# Reviewing a minibinder against an ABM domain-containing protein

The binder covers a patch of two helical stretches and their neighbouring loops on the target, an ABM domain-containing protein from Gammaproteobacteria. The patch mixes nonpolar side chains with charged groups and exposed backbone.

Target sequence: MFTQGHFVNAEIRIKEEVDINLALTAIEQFCADMNSEAGCSFAMALQDKQDPRRIILWERYEDEAASQRHFDEAHTQRFIHSGLTEFVQATLCQLPVKEPVA

Starting minibinder, 79 residues: NSDEFYELPDGKGVYVSYDSKNGKYSVALVEIDGDSKDYYFYGGTSSEEEAEELKEEALEIAEDLSEEEFEEFLDERYR

In silico complex, binder last:
Amino acid sequence: MFTQGHFVNAEIRIKEEVDINLALTAIEQFCADMNSEAGCSFAMALQDKQDPRRIILWERYEDEAASQRHFDEAHTQRFIHSGLTEFVQATLCQLPVKEPVA
Amino acid sequence: NSDEFYELPDGKGVYVSYDSKNGKYSVALVEIDGDSKDYYFYGGTSSEEEAEELKEEALEIAEDLSEEEFEEFLDERYR
């Protein structure tokens, strides 16, 4: 179980002109590529049950620098420009932090 | 429902998928490195005839270009 980390929830959308199965095959490969990065602890794709083209990438990096290196990876840039998906948004997250007791 | 993968020499490929629910074909160029594949969307259509044309165009690109030329083509087209 992770006790710290830089987490990213990234939403992407499979383009209407792209067959969903082709895009999912490519997304599986992208997740495998992310999981091969030294600074990435895990990456997985989640598909919205009511909107099959809406995909959430759930990612963990050692720190913010590792997530920046991920963005600079050749496989990341290839996926982004592959014509299969569009970026919707990303939420930068951390494990919940309790306020200190005064 | 039927996907076709055409693997060519030197890490080049073409993928054709058919979505029977929506009646759409999709064609992608594929760059292969070992077990890893990168997919690049080439075109899609609801017409079987147009899908065959897209497939043949993609196959010509993959067949006619060397490995290095194919990589350069992909880098230029998918910038």
């Amino acid at each position: 179980m992770f006790t710290q980390g830089h987490f990213v929830n990234a939403e992407i959308r499979i383009k209407e002109e792209v067959d969903i199965n082709l895009a999912l095959t490519a997304i599986e490969q992208f997740c495998a590529d992310m999981n091969s990065e030294a600074g990435c602890s895990f990456a997985m794709a989640l598909q919205d049950k009511q909107d099959p083209r809406r995909i959430i990438l759930w990612e963990r990096y050692e720190d913010e620098a590792a997530s920046q290196r991920h963005f600079d990876e050749a496989h990341t840039q290839r996926f982004i420009h592959s014509g299969l998906t569009e970026f919707v948004q990303a939420t930068l997250c951390q494990l919940p932090v309790k306020e200190p007791v005064a | 429902n039927s996907d076709e993968f055409y693997e060519l020499p030197d890490g080049k490929g073409v993928y054709v998928s058919y979505d029977s629910k929506n009646g759409k074909y999709s064609v992608a160029l594929v760059e292969i490195d070992g077990d890893s594949k990168d997919y690049y969307f080439y075109g899609g259509t609801s017409s079987e005839e147009e899908a065959e044309e897209l497939k043949e165009e993609a196959l010509e690109i993959a067949e006619d270009l060397s490995e290095e030329e194919f990589e350069e083509f992909l880098d230029e087209r998918y910038r």

The binder's fourth strand runs along this surface. Its Tyr39 rests against target Leu22, Thr25 and Ala26, its Asp38 and Tyr40 meet target Arg78, and its Phe41 reaches the loops. The binder's second and third strands contact target Asp19 and Leu22.

All structures and binding outcomes here come from computed assessments of the interface, not from measurement. Each variant is built on and compared with the template, the best design so far, which at first is the starting design.

## 1. S26R and Y39I

With S26R in the third strand and Y39I in the fourth, predicted affinity decreases sharply. In the template, binder Ser26 hydrogen-bonds to the backbone of target Asp19, and binder Tyr39 covers the helix bearing target Leu22. The variant cannot be placed reliably, so its contacts are unknown. Arginine may crowd a site suited to serine, and isoleucine lacks a broad ring, but their effects cannot be separated.

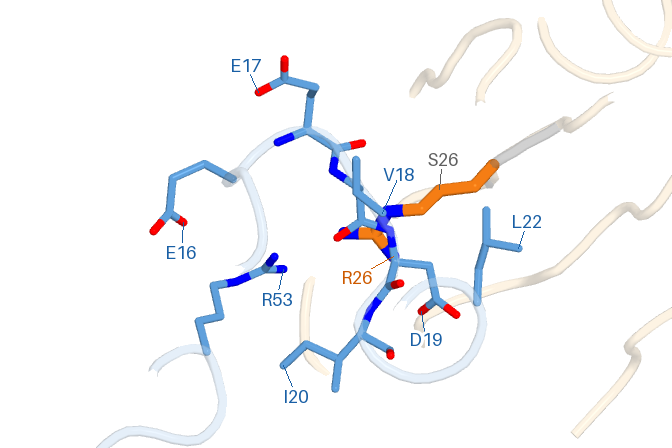
S26R, with the variant overlaid on the template's pose, showing the old side chain in gray, the new in orange and target residues including Glu16, Asp19 and Leu22 in blue. Dashes in these pictures mark polar contacts in a single prediction; the text counts only contacts that most of the models share.

## 2. D38L

Predicted affinity decreases with D38L, in the fourth strand. Binder Asp38 forms a salt bridge with target Arg78 while lying near the like-charged target Asp33. Leucine still touches Arg78, but it removes both the attraction and the repulsion. The salt bridge seems to be worth more than relief from the nearby negative charge.

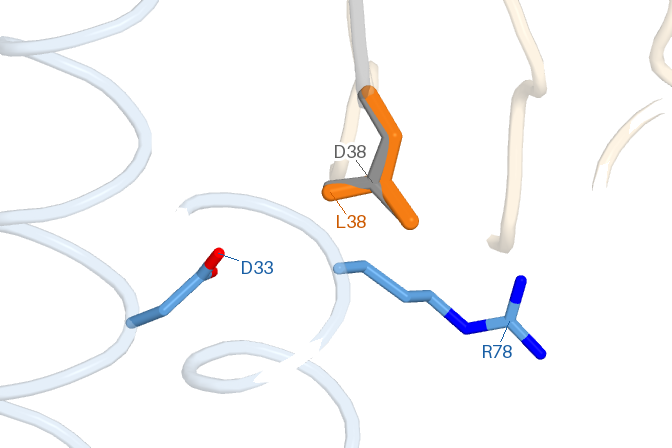
D38L beside target Asp33 and Arg78.

## 3. A28W and D38W

This variant combines A28W in the third strand with D38W in the fourth, and predicted affinity decreases greatly. The template's Ala28 sits against target Leu22, and its Asp38 pairs with target Arg78. No dependable binding arrangement emerges for the variant. Crowding at position 28 and loss of charge at position 38 are both plausible causes.

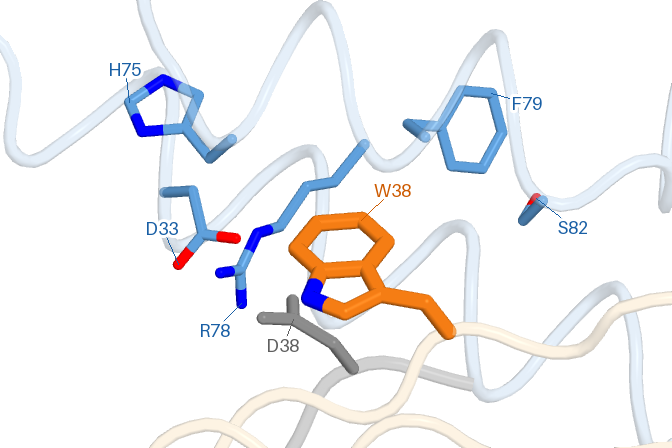
D38W with target Asp33, His75, Arg78, Phe79 and Ser82.

## 4. Y40I

The fourth-strand mutation Y40I decreases predicted affinity. Binder Tyr40 lies against target Arg78 and Ser82, whereas isoleucine reaches only Ser82. Elsewhere, binder Glu31 gains a salt bridge with target Arg78 and binder Ser36 a hydrogen bond to target Asp33, without making up the difference. A flat ring probably supports the long arginine side chain better than a short, branched one does.

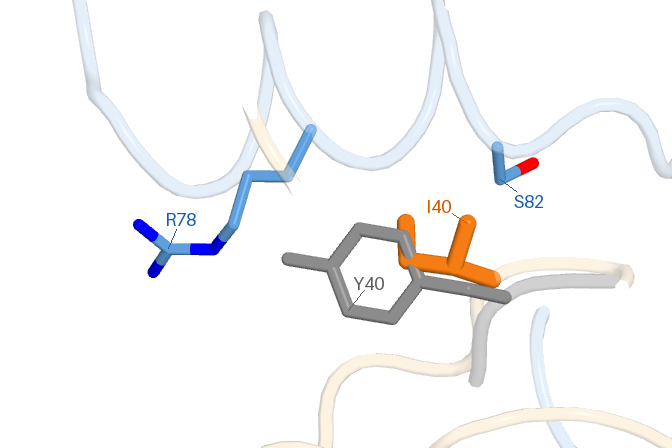
Y40I next to target Arg78 and Ser82.

## 5. F41L

One position along the strand, F41L brings a decrease in predicted affinity. Binder Phe41 spans the target's loops, touching Glu17, Val18, Gly83 and Leu84. Leucine keeps the backbone hydrogen bond to target Ser82 but loses Glu17 and Gly83. Since the backbone pairing survives, the cost probably comes from filling this site less completely.

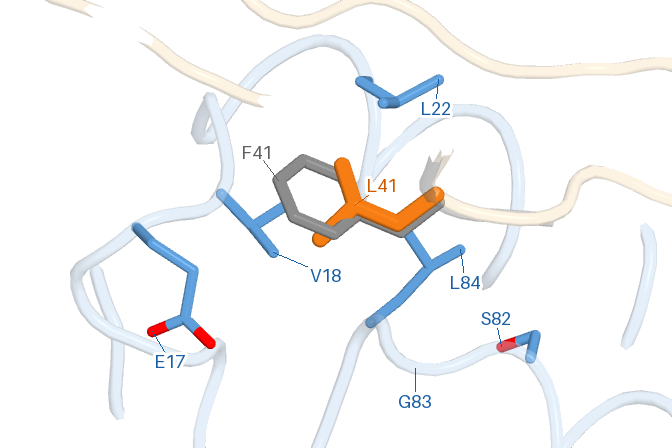
F41L among target Glu17, Val18, Ser82, Gly83 and Leu84.

## 6. A28T and Y78L

Pairing A28T in the third strand with Y78L in the binder's terminal loop causes a large decrease in predicted affinity. Before mutation, binder Ala28 meets target Leu22, and binder Tyr78 leans on target His81 and Ser82. Afterwards, the binder's position is too uncertain to read contacts from. Threonine may be too bulky or polar beside Leu22, or the lost ring may matter, but neither mutation is tested alone.

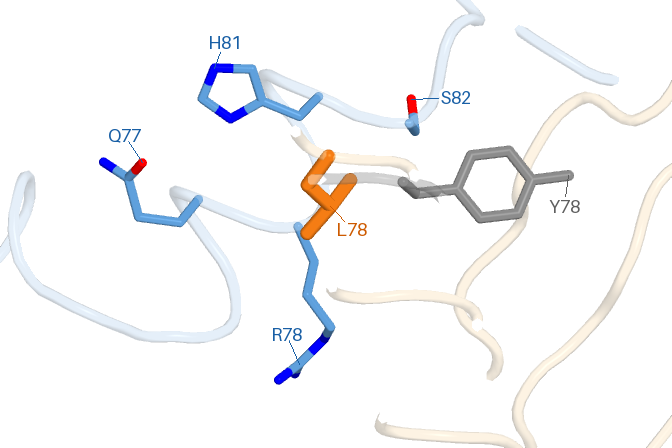
Y78L near target Gln77, Arg78, His81 and Ser82.

## 7. Y40M and F41L

When the neighbouring mutations Y40M and F41L are made together, predicted affinity decreases steeply. Binder Met40 retains tyrosine's contacts with target Arg78 and Ser82. Binder Leu41 keeps its backbone hydrogen bond but loses target Glu17 and Val18.

Other contacts shift too. Target Arg78 trades its salt bridge with binder Asp38 for one with binder Glu31, binder Ser26 touches target Leu22, and binder Asp3 approaches the like-charged target Asp19. The loss exceeds that of F41L alone, suggesting that removing the adjacent ring adds to the cost.

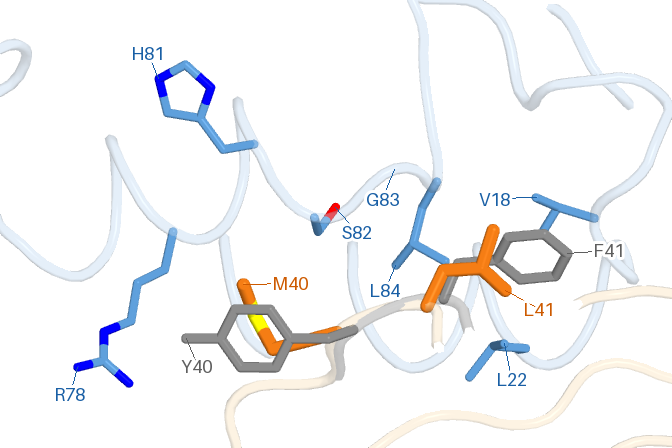
Y40M and F41L with target Val18, Arg78, Ser82, Gly83 and Leu84.

## 8. Y39V

On its own, Y39V in the fourth strand decreases predicted affinity sharply. Like the tyrosine, valine contacts target Leu22 and Ala26, but it gives up target Thr25 and picks up target Leu84. That exchange looks modest for so large an effect. A likely reason is that valine covers much less of the helix than an aromatic ring does.

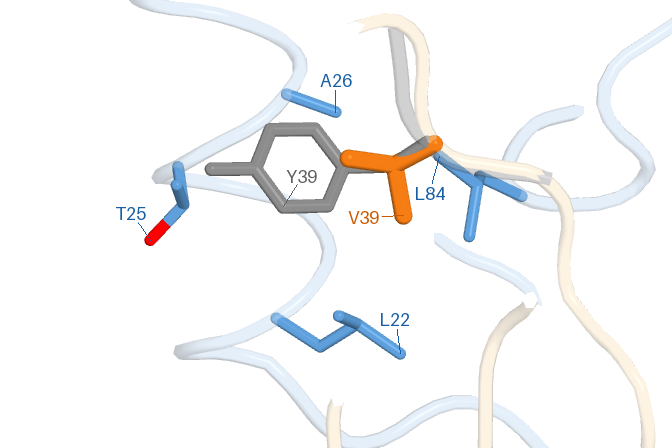
Y39V against target Leu22, Thr25, Ala26 and Leu84.

## 9. Y39W

At the same position, Y39W increases predicted affinity. Tryptophan has the same target partners as tyrosine: Leu22, Thr25 and Ala26. Its larger ring system probably buries more of their nonpolar surface, which also fits the result with valine. This variant becomes the template, carrying Trp39 forward.

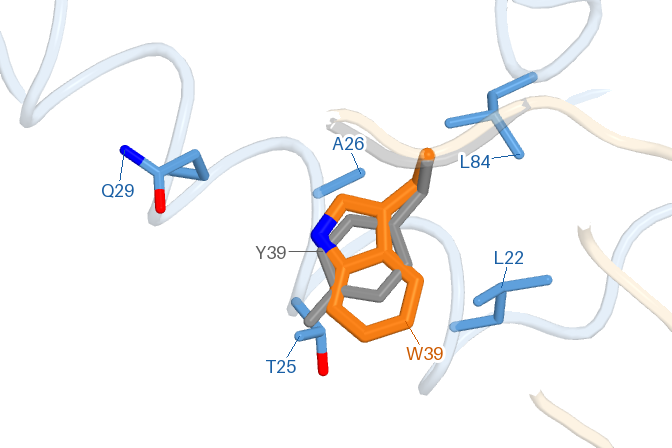
Y39W against target Leu22, Thr25, Ala26, Gln29 and Leu84.

## 10. W39F and F41Q

The fourth strand receives W39F and F41Q, and predicted affinity decreases greatly. In the template, binder Trp39 covers the target helix around Thr25, while binder Phe41 sits between target Val18 and Leu84. The variant yields no trustworthy model of the complex. Shrinking one ring while putting a polar amide in place of the other may remove too much hydrophobic contact.

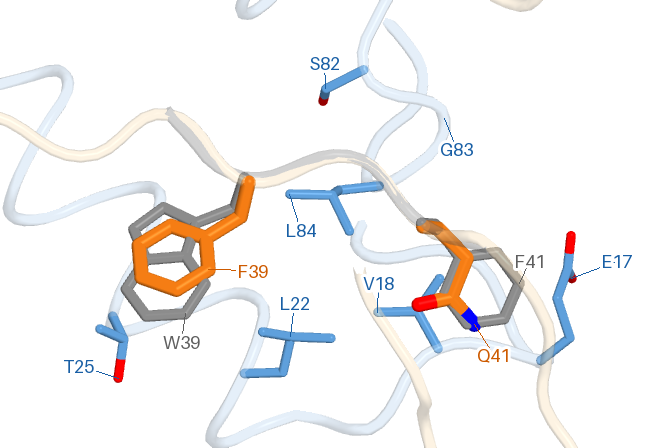
W39F and F41Q with target Val18, Leu22, Thr25 and Leu84.

## 11. K24R and Y40F

With K24R in the third strand and Y40F in the fourth, predicted affinity increases. In this template binder Lys24 only grazes target Glu16, and arginine makes similarly faint contact with target Glu17. Binder Phe40 stays against target Arg78 and Ser82, so the tyrosine hydroxyl appears dispensable. The contacts do not reveal which mutation supplies the gain. Both join Trp39 in the template.

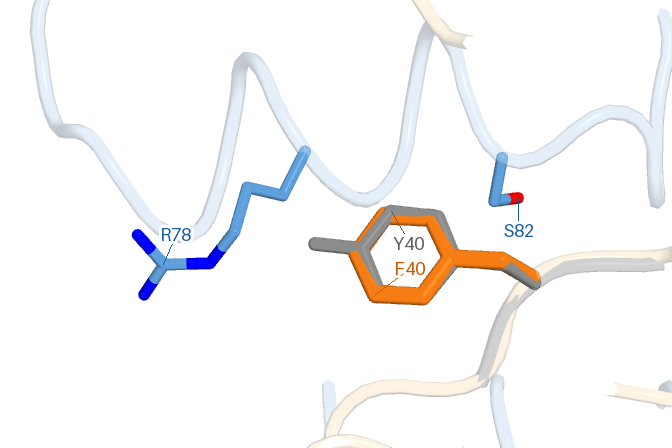
Y40F beside target Arg78 and Ser82.

## 12. K37S and F41Q

Combining K37S and F41Q, both in the fourth strand, produces a large decrease in predicted affinity. The template's Lys37 hydrogen-bonds through its backbone to target Gln29, and its Phe41 lies between the target's loops. How the variant would sit is unresolved. Serine could in principle keep a backbone bond, and variant 10 also contains F41Q, so suspicion falls on the glutamine, although it is never isolated.

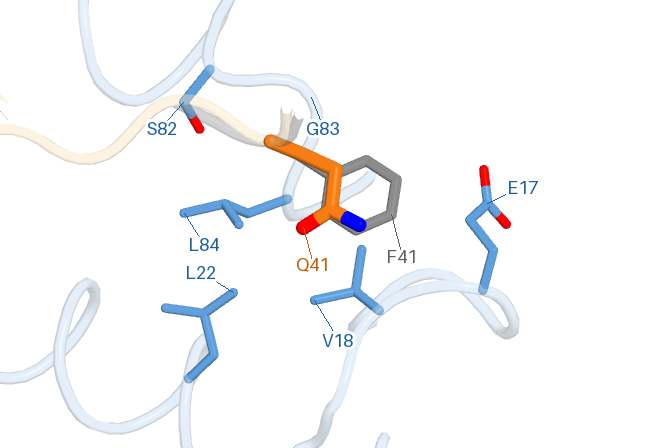
F41Q, with the variant overlaid on the template's pose, among target Glu17, Val18, Gly83 and Leu84.

## 13. D3S and F73Y

This variant carries D3S in the first strand and F73Y in the second helix, and predicted affinity increases. Neither position touches the target consistently before or after, so the contacts do not explain the gain. Removing a negative charge might ease longer-range repulsion from acidic target residues, but that is conjecture. Both mutations enter the template.

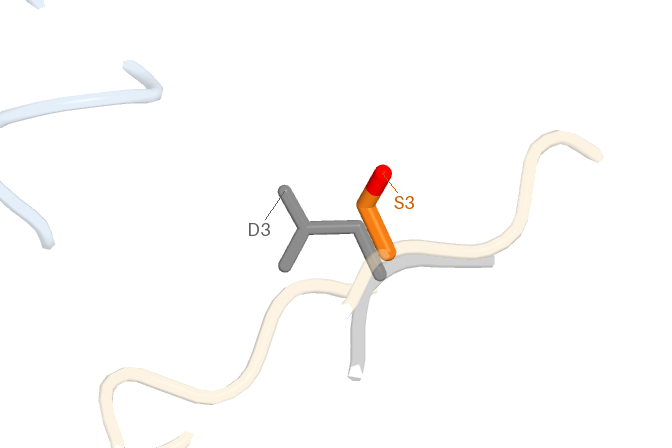
D3S, with no target residue close enough to be drawn.

## 14. W39F and F40Y

W39F together with F40Y, which restores the starting tyrosine, decreases predicted affinity. Binder Phe39 still meets target Leu22, Thr25 and Ala26, and binder Tyr40 still meets target Arg78 and Ser82. With the partners unchanged, the smaller ring at position 39 or the returning hydroxyl at position 40 may be responsible. Either would agree with the earlier variants.

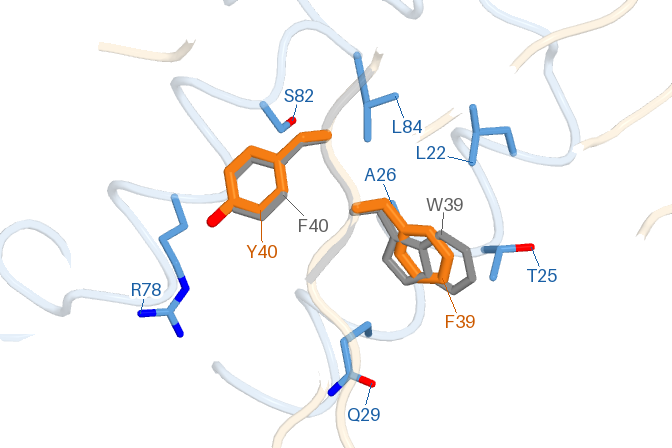
W39F and F40Y with target Leu22, Thr25, Ala26, Arg78 and Ser82.

## 15. Y15F

After Y15F, in the second strand, predicted affinity is about the same. Either ring rests on target Leu22, which suggests that the hydroxyl contributes little to this nonpolar contact. The template keeps Tyr15.

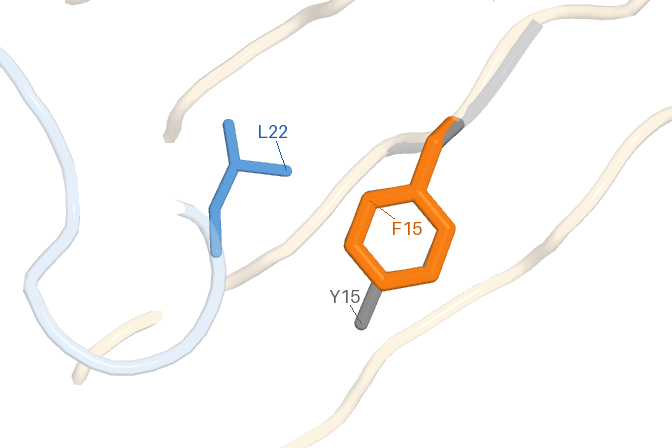
Y15F beside target Leu22.

## 16. N22E and E31Q

The loop mutation N22E and the third-strand mutation E31Q leave predicted affinity essentially unchanged. Binder Asn22 has no lasting target contact, while glutamate there forms a salt bridge with target Arg53. Binder position 31 only brushes target Arg78, whether as glutamate or glutamine. The new bridge may be worth little, or the mutations may offset each other. Neither is kept.

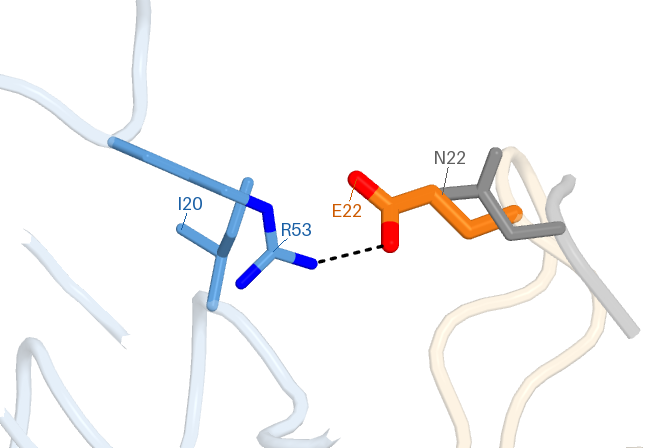
N22E near target Ile20 and Arg53.

## 17. N22E

With N22E alone, predicted affinity again holds roughly steady. The salt bridge to target Arg53 reappears where asparagine had no stable partner, so E31Q is unlikely to be masking a gain in the previous variant. A charge pair at the rim of an interface may only just repay the cost of displacing water and restraining its side chains. The template retains Asn22.

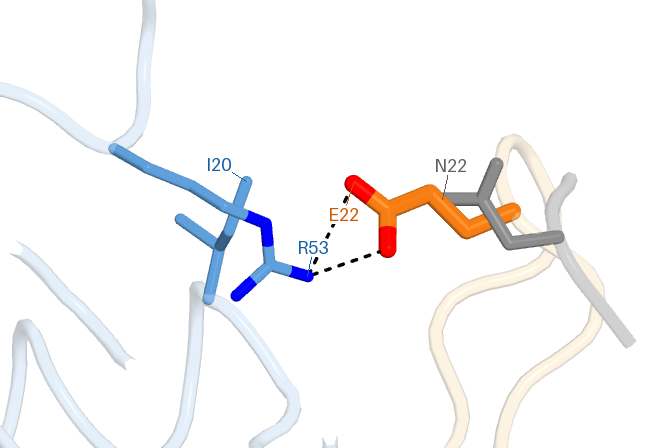
N22E with target Ile20 and Arg53 alongside.

## 18. W39F and F41Y

With W39F and F41Y in the fourth strand, predicted affinity decreases. Binder Phe39 keeps tryptophan's partners on the target helix. Binder Tyr41 preserves phenylalanine's contacts and adds a hydrogen bond to the backbone of target Glu17. That bond may fail to offset the smaller ring at position 39, or burying the hydroxyl may carry its own cost. The pair cannot distinguish these explanations, and the template stands.

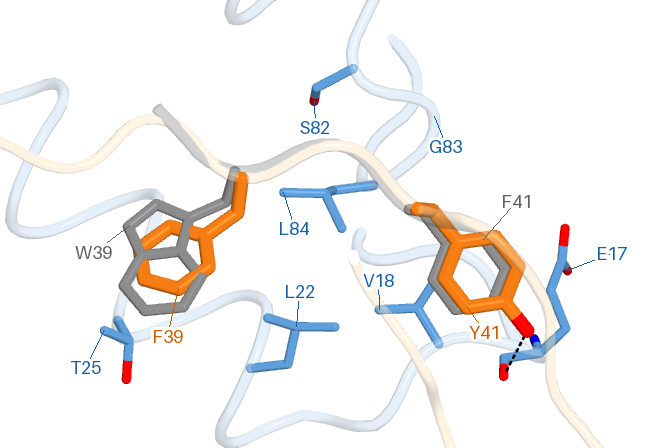
W39F and F41Y with target Glu17, Val18, Leu22, Thr25 and Leu84.

## The resulting design and what the target favors

The best design overall is variant 13, which carries D3S, K24R, Y39W, Y40F and F73Y. Its predicted affinity is far higher than that of the starting design, and its interface is modelled with confidence.

Final sequence: NSSEFYELPDGKGVYVSYDSKNGRYSVALVEIDGDSKDWFFYGGTSSEEEAEELKEEALEIAEDLSEEEFEEYLDERYR

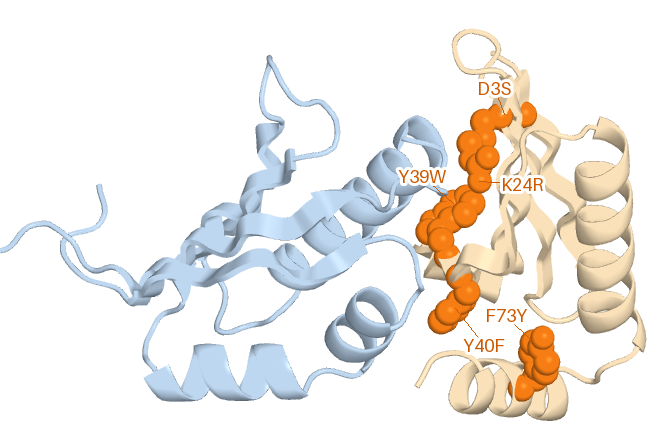
The whole final complex, with the target in pale blue, the binder in pale orange and the side chains that differ from the start as orange spheres.

The predictions favor a run of aromatic residues on the binder's fourth strand. Position 39 does best with tryptophan over target Leu22, Thr25 and Ala26, the only gain traced to a single mutation. Position 40 suits a ring against target Arg78 and Ser82, with phenylalanine in the best design. Position 41 favors phenylalanine between target Val18 and Leu84, its backbone paired with target Ser82. Beside this run, binder Asp38 is preferred to leucine, probably for its salt bridge with target Arg78.

Around that core, the best model keeps binder Ser17 and Ser26 hydrogen-bonded to target Asp19, and binder Tyr15 and Ala28 against target Leu22. Phenylalanine serves about equally well at binder position 15. Small residues are the cautious choice at binder positions 26 and 28, although larger ones are tested only alongside other mutations.

The predictions argue against replacing the rings at binder positions 39 to 41 with aliphatic side chains and, less directly, against glutamine at position 41. They give no clear reward for an added salt bridge to target Arg53. What they favor most consistently is broad aromatic coverage of the target's helices and loops.